# Tuning a nanobody against a blue copper protein

How does a binder grip a surface that combines β-strand backbone, hydrophobic side chains and arginine-rich loops? Each calls for different chemistry, and all three meet at this site on a blue (type 1) copper domain protein from Conexibacter. Every structure and binding effect described here is computed, not measured.

Target sequence: MRRRVTCLALLSTGAAALLPAVTGAAGSSGSPAAHAAATRTVVLRDIAFNPSRVTIHRGDRVTWQWRDGRTRHNVTSRSFRSASTRSSGSYSVTFGRPGTFAYHCTLHPGMTGSVVVRR

Starting nanobody: EVQLQASGGGLVQAGGSLRLSCAASGSSFRVKDWAWYRQSPGKERELVAKSTSRGTSYADSVKGRFTISNDAAKNTVDLQMNSLKPEDTAVYYCNADVEYYRDGFSIRDTVWGQGTQVTVSS

Modelled complex:
Amino acid sequence: MRRRVTCLALLSTGAAALLPAVTGAAGSSGSPAAHAAATRTVVLRDIAFNPSRVTIHRGDRVTWQWRDGRTRHNVTSRSFRSASTRSSGSYSVTFGRPGTFAYHCTLHPGMTGSVVVRR
Amino acid sequence: EVQLQASGGGLVQAGGSLRLSCAASGSSFRVKDWAWYRQSPGKERELVAKSTSRGTSYADSVKGRFTISNDAAKNTVDLQMNSLKPEDTAVYYCNADVEYYRDGFSIRDTVWGQGTQVTVSS
């Protein structure tokens, strides 16, 4: 009765140590925010992508924002592309797989960028 | 990769009615918001009506005469235009804010349909 409870709780030899898989998990402080999905912003300005290179983790998002006055741009890659060439608004991609994804504006030679997606 | 197709334009006498319709097509997408815009010669494109999760809104010049409605199951938006006036003459464009998935990417973008001409004669 009382001894069985105390013996098991206090002296469960290897087995009680195993129960701490929960305590080991409790010792793990991986909060949901430890690597919550993040958003990085790329601003289209001065006929350029600013920044031109971003590094993110798998599951993160990049948002492109048009801020180059009346000058029209697009975001074009083999893997993704904005639906239109425009001078205002935004475009967002959440990157679900690792890799390096180069992109450019088709209107302006040399207007290029890349998204590097880590694990 | 989402495409919008607008229809229902035409010629109508002042005081008449027209119903515009716009359908979205594509794979693996969801429309977040719908809008109708119009552009008259020599003017900038203007918002006519908008439908969002928060409700509908209208330009002052069309309130009480135009009604926007959508069918989420069919991915369509309509614009019922009543009591038409010559000043409603314009090219009308549907517009959608969409979310879609492709090759491990989740994309959010704005797409436009082709314009449809509405002409209101006196």

Residues are numbered sequentially along each chain, not by an antibody scheme. The nanobody's CDR3 loop lies along a target strand, with binder Gly104, Ser106 and Arg108 making backbone hydrogen bonds to target Gly96, Thr94 and Ser92, respectively. All mutations are in the binder, and in CDR3 unless stated otherwise. Each variant is compared with the parent sequence, meaning the best design so far.

## Variant 1: G104S

Binder Gly104 pairs with the backbone of target Gly96. Does binding survive G104S intact?

Prediction: Yes, and it is expected to improve, so G104S joins the parent sequence. Serine keeps the backbone bond, rests against target Gly96 and Arg97, and hydrogen bonds to Arg97. Binder Asp103 and Phe105 lose contact with Arg97, while binder Arg102 no longer sits near the like charge of target Arg81. The small polar side chain probably helps by engaging the target loop without crowding it.

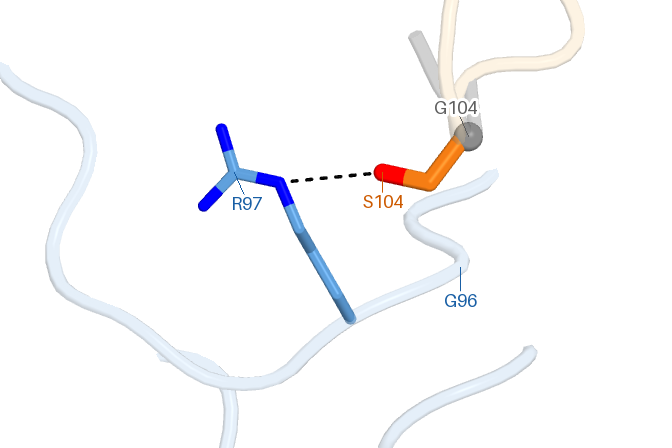
G104S beside target Gly96 and Arg97, with the old side chain gray, the new one orange and target residues blue. In every panel, a dashed line is a polar contact in that particular model; the discussion ignores those that don't recur across predictions.

## Variant 2: D103G and S106R

Binder Asp103 has no steady partner, and Ser106 pairs with the backbone of target Thr94. How would D103G with S106R change the interaction?

Prediction: The pair would weaken it. Gly103 makes no lasting contact, and Arg106 keeps only the backbone bond. Binder Tyr100 and Phe105 gain contacts with target Arg81 and Phe80, but binder Ile107 leaves target Val93, and binder Asp109 loses its hydrogen bond to target Ala83. Neither mutation can be blamed alone.

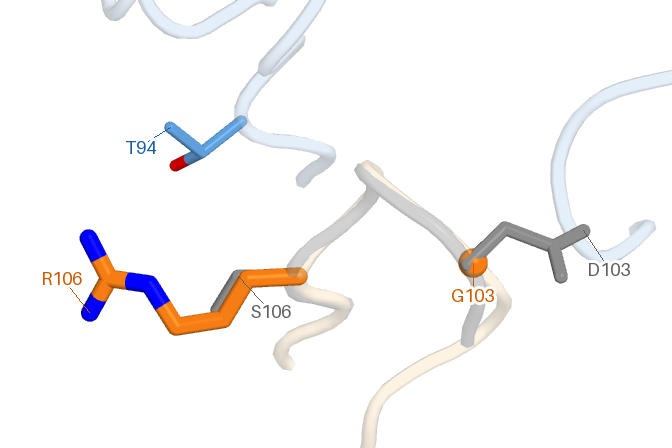
S106R and D103G, with target Thr94.

## Variant 3: S104R and S106T

Binder Ser104 engages target Gly96 and Arg97, while Ser106 pairs with target Thr94. After S104R and S106T, does the binder attach better?

Prediction: No, it is expected to attach less well. Both backbone pairings persist, but Arg104 gives up serine's contacts with Arg97 and approaches target Arg58. Binder Asp103 gains a salt bridge to Arg97, while Asp109 releases target Ala83. Repulsion from Arg58 may contribute, though the mutations are not tested separately.

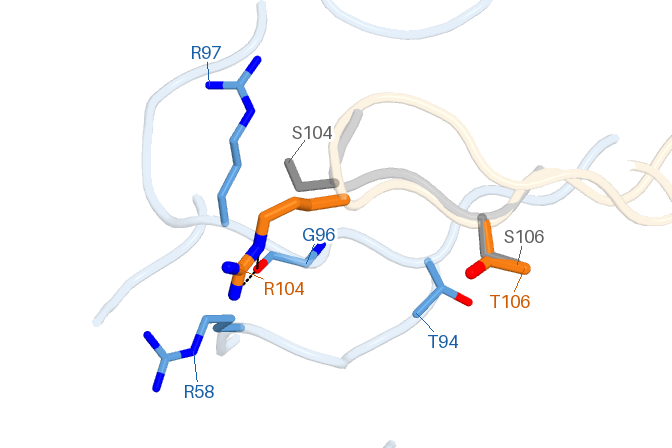
S104R and S106T, with target Arg58, Thr94, Gly96 and Arg97.

## Variant 4: S106H

Binder Ser106 holds target Thr94 through its backbone alone. What is the binding outcome of S106H?

Prediction: Greatly impaired binding in the model. Histidine keeps the backbone bond, but the nanobody shifts, gaining contacts with target Phe80 and Arg81 and losing the bond from binder Asp109 to target Ala83. The rigid ring may be hard to accommodate in the original alignment.

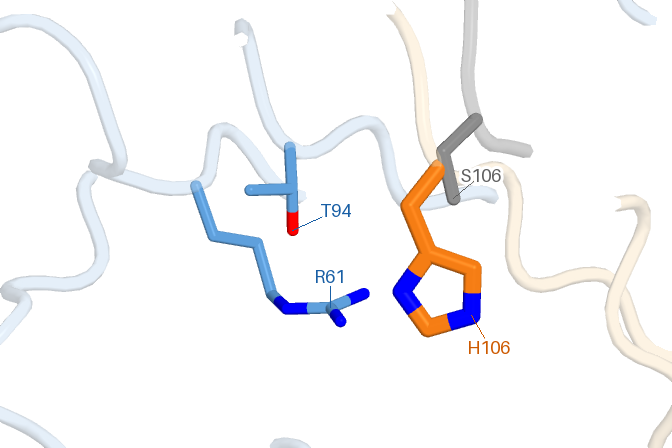
S106H with target Arg61 and Thr94, the old binder laid onto the new pose.

## Variant 5: S104G and S106L

Binder Ser104 contacts target Gly96 and Arg97, and Ser106 pairs with target Thr94. Does binding survive S104G and S106L intact?

Prediction: No, it is expected to weaken sharply. Leucine leans on Thr94, but glycine retains only its backbone bond, and binder Asp109 again loses target Ala83. Undoing the earlier gain at 104 probably explains part of the drop, while leucine's share is unknown.

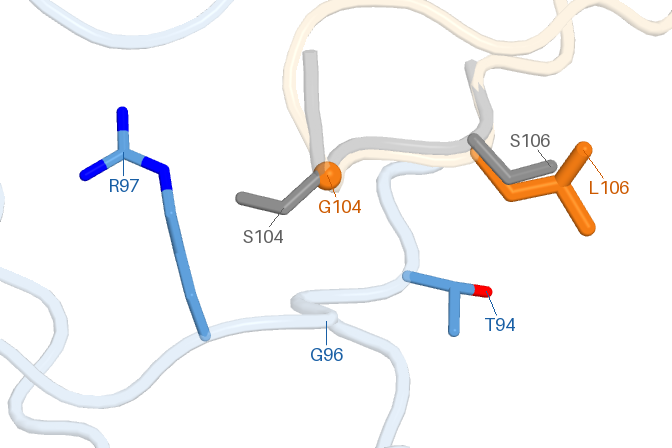
S104G and S106L, with target Thr94, Gly96 and Arg97.

## Variant 6: Y100K

Binder Tyr100 only grazes target Arg81. How would Y100K change the interaction?

Prediction: It would weaken it greatly, leaving no reliable bound arrangement. Such a faint contact does not explain the loss. Lysine may be repelled by Arg81, or the tyrosine ring may help shape CDR3.

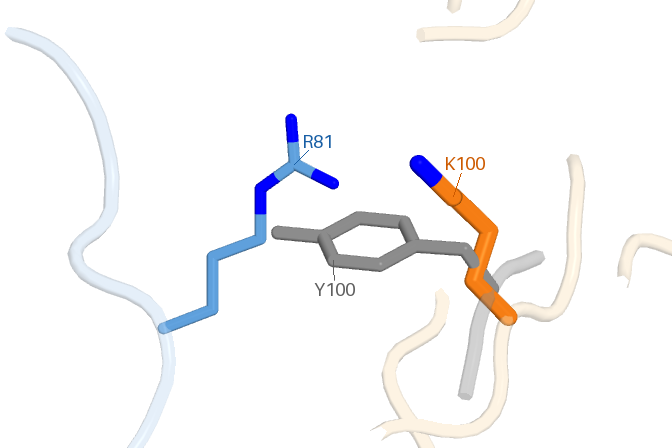
Y100K, with target Arg81.

## Variant 7: R102Y

Binder Arg102 just brushes target Ser79. Does the binder attach better after R102Y?

Prediction: No, its computed attachment is far poorer. Tyrosine lies against target Phe80 and Arg81, and binder Asp103 forms a salt bridge with target Arg97. However, the nanobody moves and its Asp109 lets go of target Ala83. The new packing may draw the loop out of a better position.

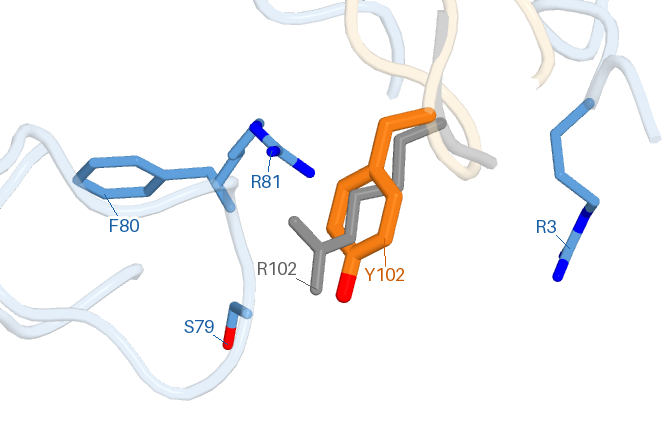
R102Y, with target Arg3, Ser79, Phe80 and Arg81.

## Variant 8: D109E

Binder Asp109 hydrogen bonds to the backbone of target Ala83, forms a salt bridge with target Arg86 and rests on target Tyr91. What is the binding outcome of D109E?

Prediction: Severely impaired binding is expected, and the nanobody cannot be placed with confidence. Glutamate keeps the charge but is one methylene longer, which suggests that the carboxylate's exact reach matters.

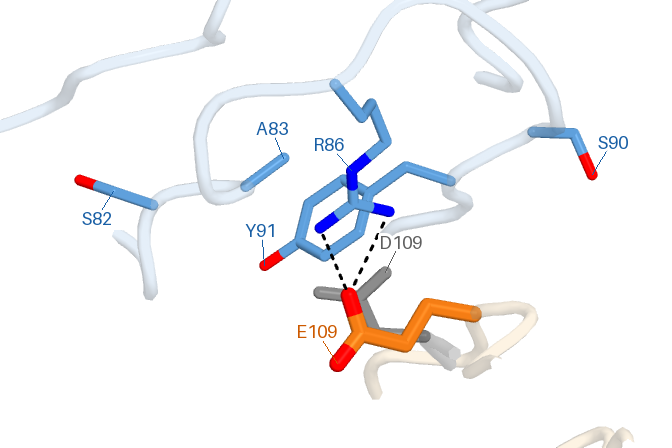
D109E, with target Ala83, Arg86 and Tyr91.

## Variant 9: F105T

Binder Phe105 nestles among target Ser79, Val93, Phe95 and Phe101. Does binding survive F105T intact?

Prediction: No, modelled binding falls steeply, and no dependable complex emerges. Threonine is probably too short and polar to cover this largely hydrophobic patch.

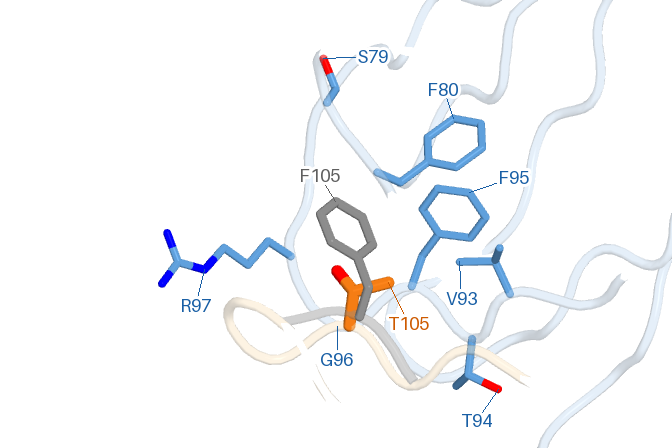
F105T, with target Ser79, Phe80, Val93 and Phe95.

## Variant 10: F105M

Binder Phe105 covers target Ser79, Val93, Phe95 and Phe101. How would F105M change the interaction?

Prediction: It likely wouldn't change it, and the parent sequence keeps phenylalanine. Methionine touches the same patch, trading target Phe101 for Phe80, while binder Ser104 loses its hydrogen bond to target Arg97. A flexible hydrophobic chain apparently can stand in for the ring.

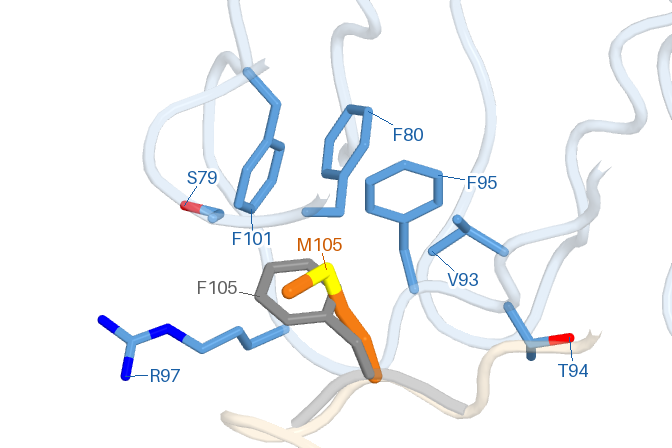
F105M, with target Ser79, Phe80, Val93, Phe95 and Phe101.

## Variant 11: K32I and S106R

Binder Lys32, in CDR1, has no steady target contact, and Ser106 pairs with target Thr94. After K32I and S106R, does the binder attach better?

Prediction: Yes, it is expected to attach better, and both mutations enter the parent sequence. Ile32 makes no lasting contact. Arg106 keeps the backbone pairing and adds packing and a hydrogen bond with Thr94, despite the nearby positive charge of target Arg61.

Those contacts may help, but S106R also appears in the poorer variant 2, where they are absent and the bond to target Ala83 breaks. Neither mutation earns the credit alone.

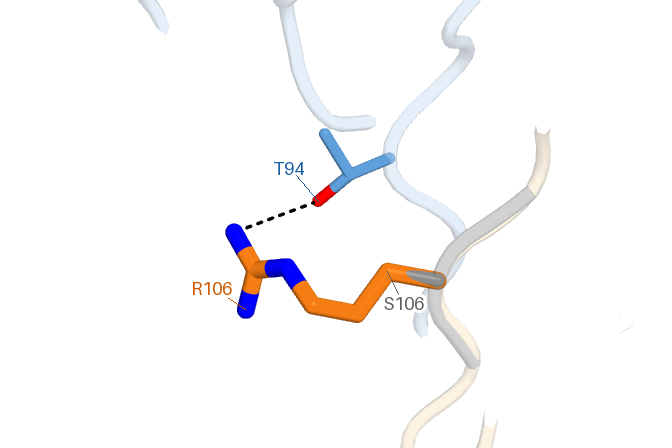
S106R, with target Thr94.

## Variant 12: S28R

Binder Ser28, in CDR1, has no regular partner on the target. What is the binding outcome of S28R?

Prediction: Improved binding in the model, so S28R is carried forward. Arg28 makes no steady contact either, so the contacts leave this gain unexplained.

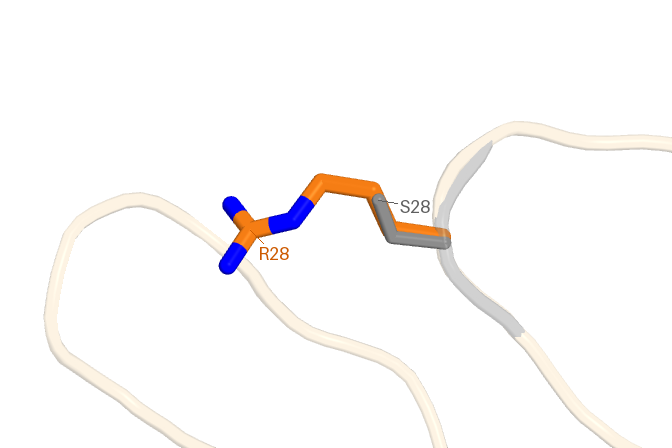
S28R, with no target residue close enough to draw.

## Variant 13: F105N

Binder Phe105 still sits against target Ser79, Val93, Phe95 and Phe101. Does binding survive F105N intact?

Prediction: No, it is expected to weaken. Asparagine retains Val93 and Phe95 and hydrogen bonds to the backbone of target Gly96, but loses Ser79 and Phe101. The polar bond seemingly cannot repay the lost packing.

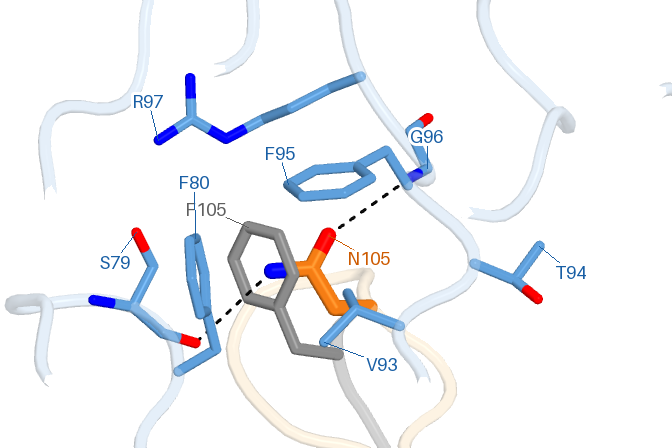
F105N, with target Ser79, Val93, Phe95 and Gly96.

## Variant 14: R106N and D109Y

Binder Arg106 grips target Thr94 near Arg61, while binder Asp109 engages target Ala83, Arg86 and Tyr91. How would R106N with D109Y change the interaction?

Prediction: Together they would weaken it greatly, with no trustworthy binding geometry. Replacing a small carboxylate with a bulky neutral ring is a plausible cause, given variant 8, but R106N may also contribute.

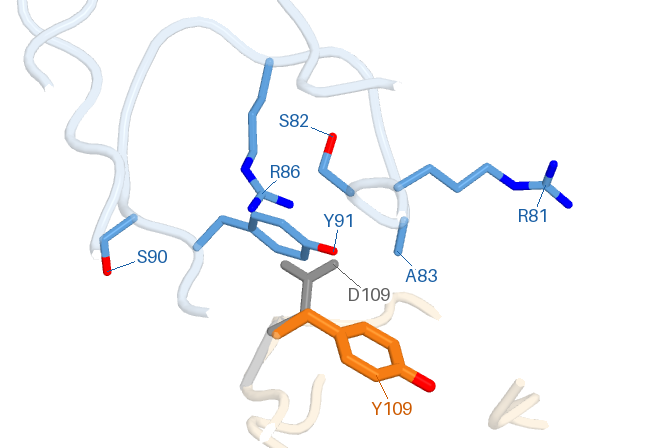
D109Y with target Ala83, Arg86 and Tyr91, the variant laid onto the earlier design's pose.

## Variant 15: F105L

The ring of binder Phe105 meets target Ser79, Val93, Phe95 and Phe101. Does the binder attach better after F105L?

Prediction: No, computed attachment is about as before, and phenylalanine stays. Leucine keeps those partners and adds target Phe80, although binder Ser104 loses its hydrogen bond to target Arg97. As with methionine, hydrophobic bulk seems to matter more than aromaticity.

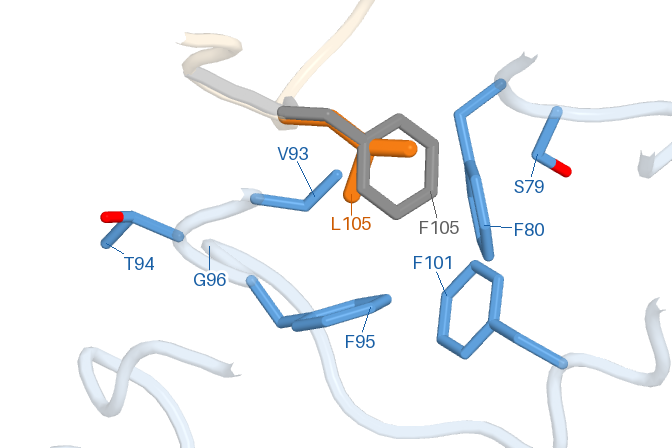
F105L, with target Ser79, Phe80, Val93, Phe95 and Phe101.

## Variant 16: I107H

Binder Ile107 lies against target Tyr91. What is the binding outcome of I107H?

Prediction: Impaired binding is expected. Histidine hydrogen bonds to Tyr91 and packs against target Phe80 instead. Binder Phe105 gains contacts, but binder Arg102 comes near the like charge of target Arg81. That repulsion and the lost nonpolar contact with Tyr91 may outweigh the additions.

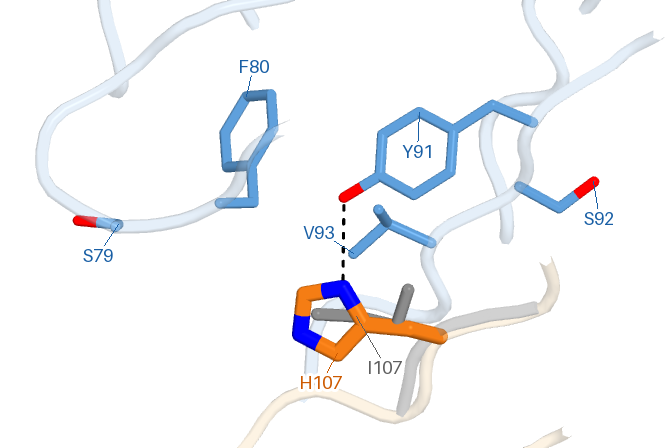
I107H, with target Phe80, Tyr91 and Val93.

## Variant 17: D109E

In the current parent sequence, binder Asp109 still holds target Ala83, Arg86 and Tyr91. Does binding survive D109E intact in this background?

Prediction: No, modelled binding weakens greatly. This time a bound structure is obtained, in which glutamate retains the Ala83 bond and touches Ala83 and Tyr91 but lacks the salt bridge to Arg86. The longer chain probably carries its charge out of position.

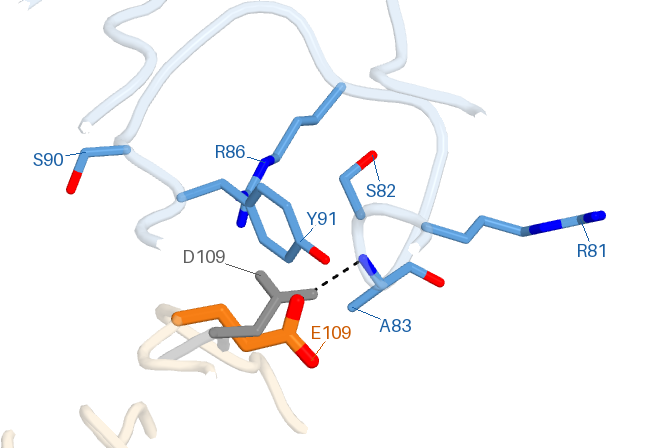
D109E, with target Ala83, Arg86 and Tyr91.

## The resulting design

The best design is variant 12, which carries S28R, K32I, G104S and S106R. It is predicted to bind far better than the starting nanobody, with a confidently modelled interface.

Final sequence: EVQLQASGGGLVQAGGSLRLSCAASGSRFRVIDWAWYRQSPGKERELVAKSTSRGTSYADSVKGRFTISNDAAKNTVDLQMNSLKPEDTAVYYCNADVEYYRDSFRIRDTVWGQGTQVTVSS

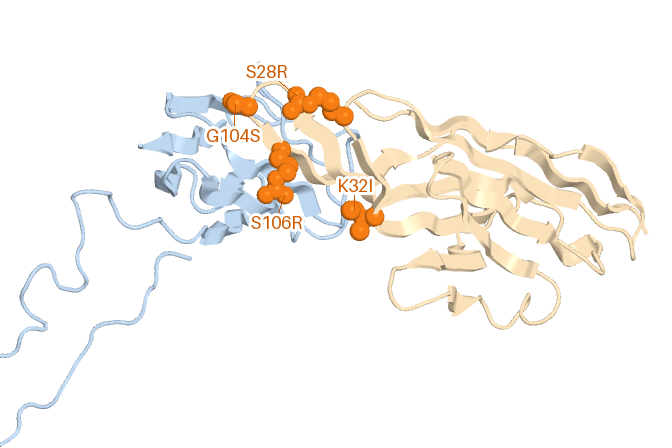
The whole final complex, with the target pale blue, the binder pale orange and side chains that differ from the start as orange spheres.

## What does this target want from a binder?

The predictions favor an extended CDR3 whose backbone at 104, 106 and 108 pairs with target Gly96, Thr94 and Ser92. Along it, they prefer a small polar serine at 104, a sizeable hydrophobe at 105 (phenylalanine, leucine or methionine) and nonpolar isoleucine at 107. At 109 they favor aspartate, which reaches both the backbone of target Ala83 and the charge of target Arg86.

Arginine at binder position 106 is favored alongside Ile32, and Arg28 helps for reasons the contacts do not reveal. Binder Tyr100 and Arg102 are worth keeping despite their faint early contacts. In the final model, Arg102 bonds to the backbone of target Ser79, and the binder's framework Glu1 forms a salt bridge with target Arg81.

The predictions disfavor small polar residues at 105, histidine at 106 or 107, lysine at 100, tyrosine at 102 and a longer side chain at 109. They also caution against chasing extra contacts around target Phe80 and Arg81, since several poorer variants gain these while losing the bond to target Ala83.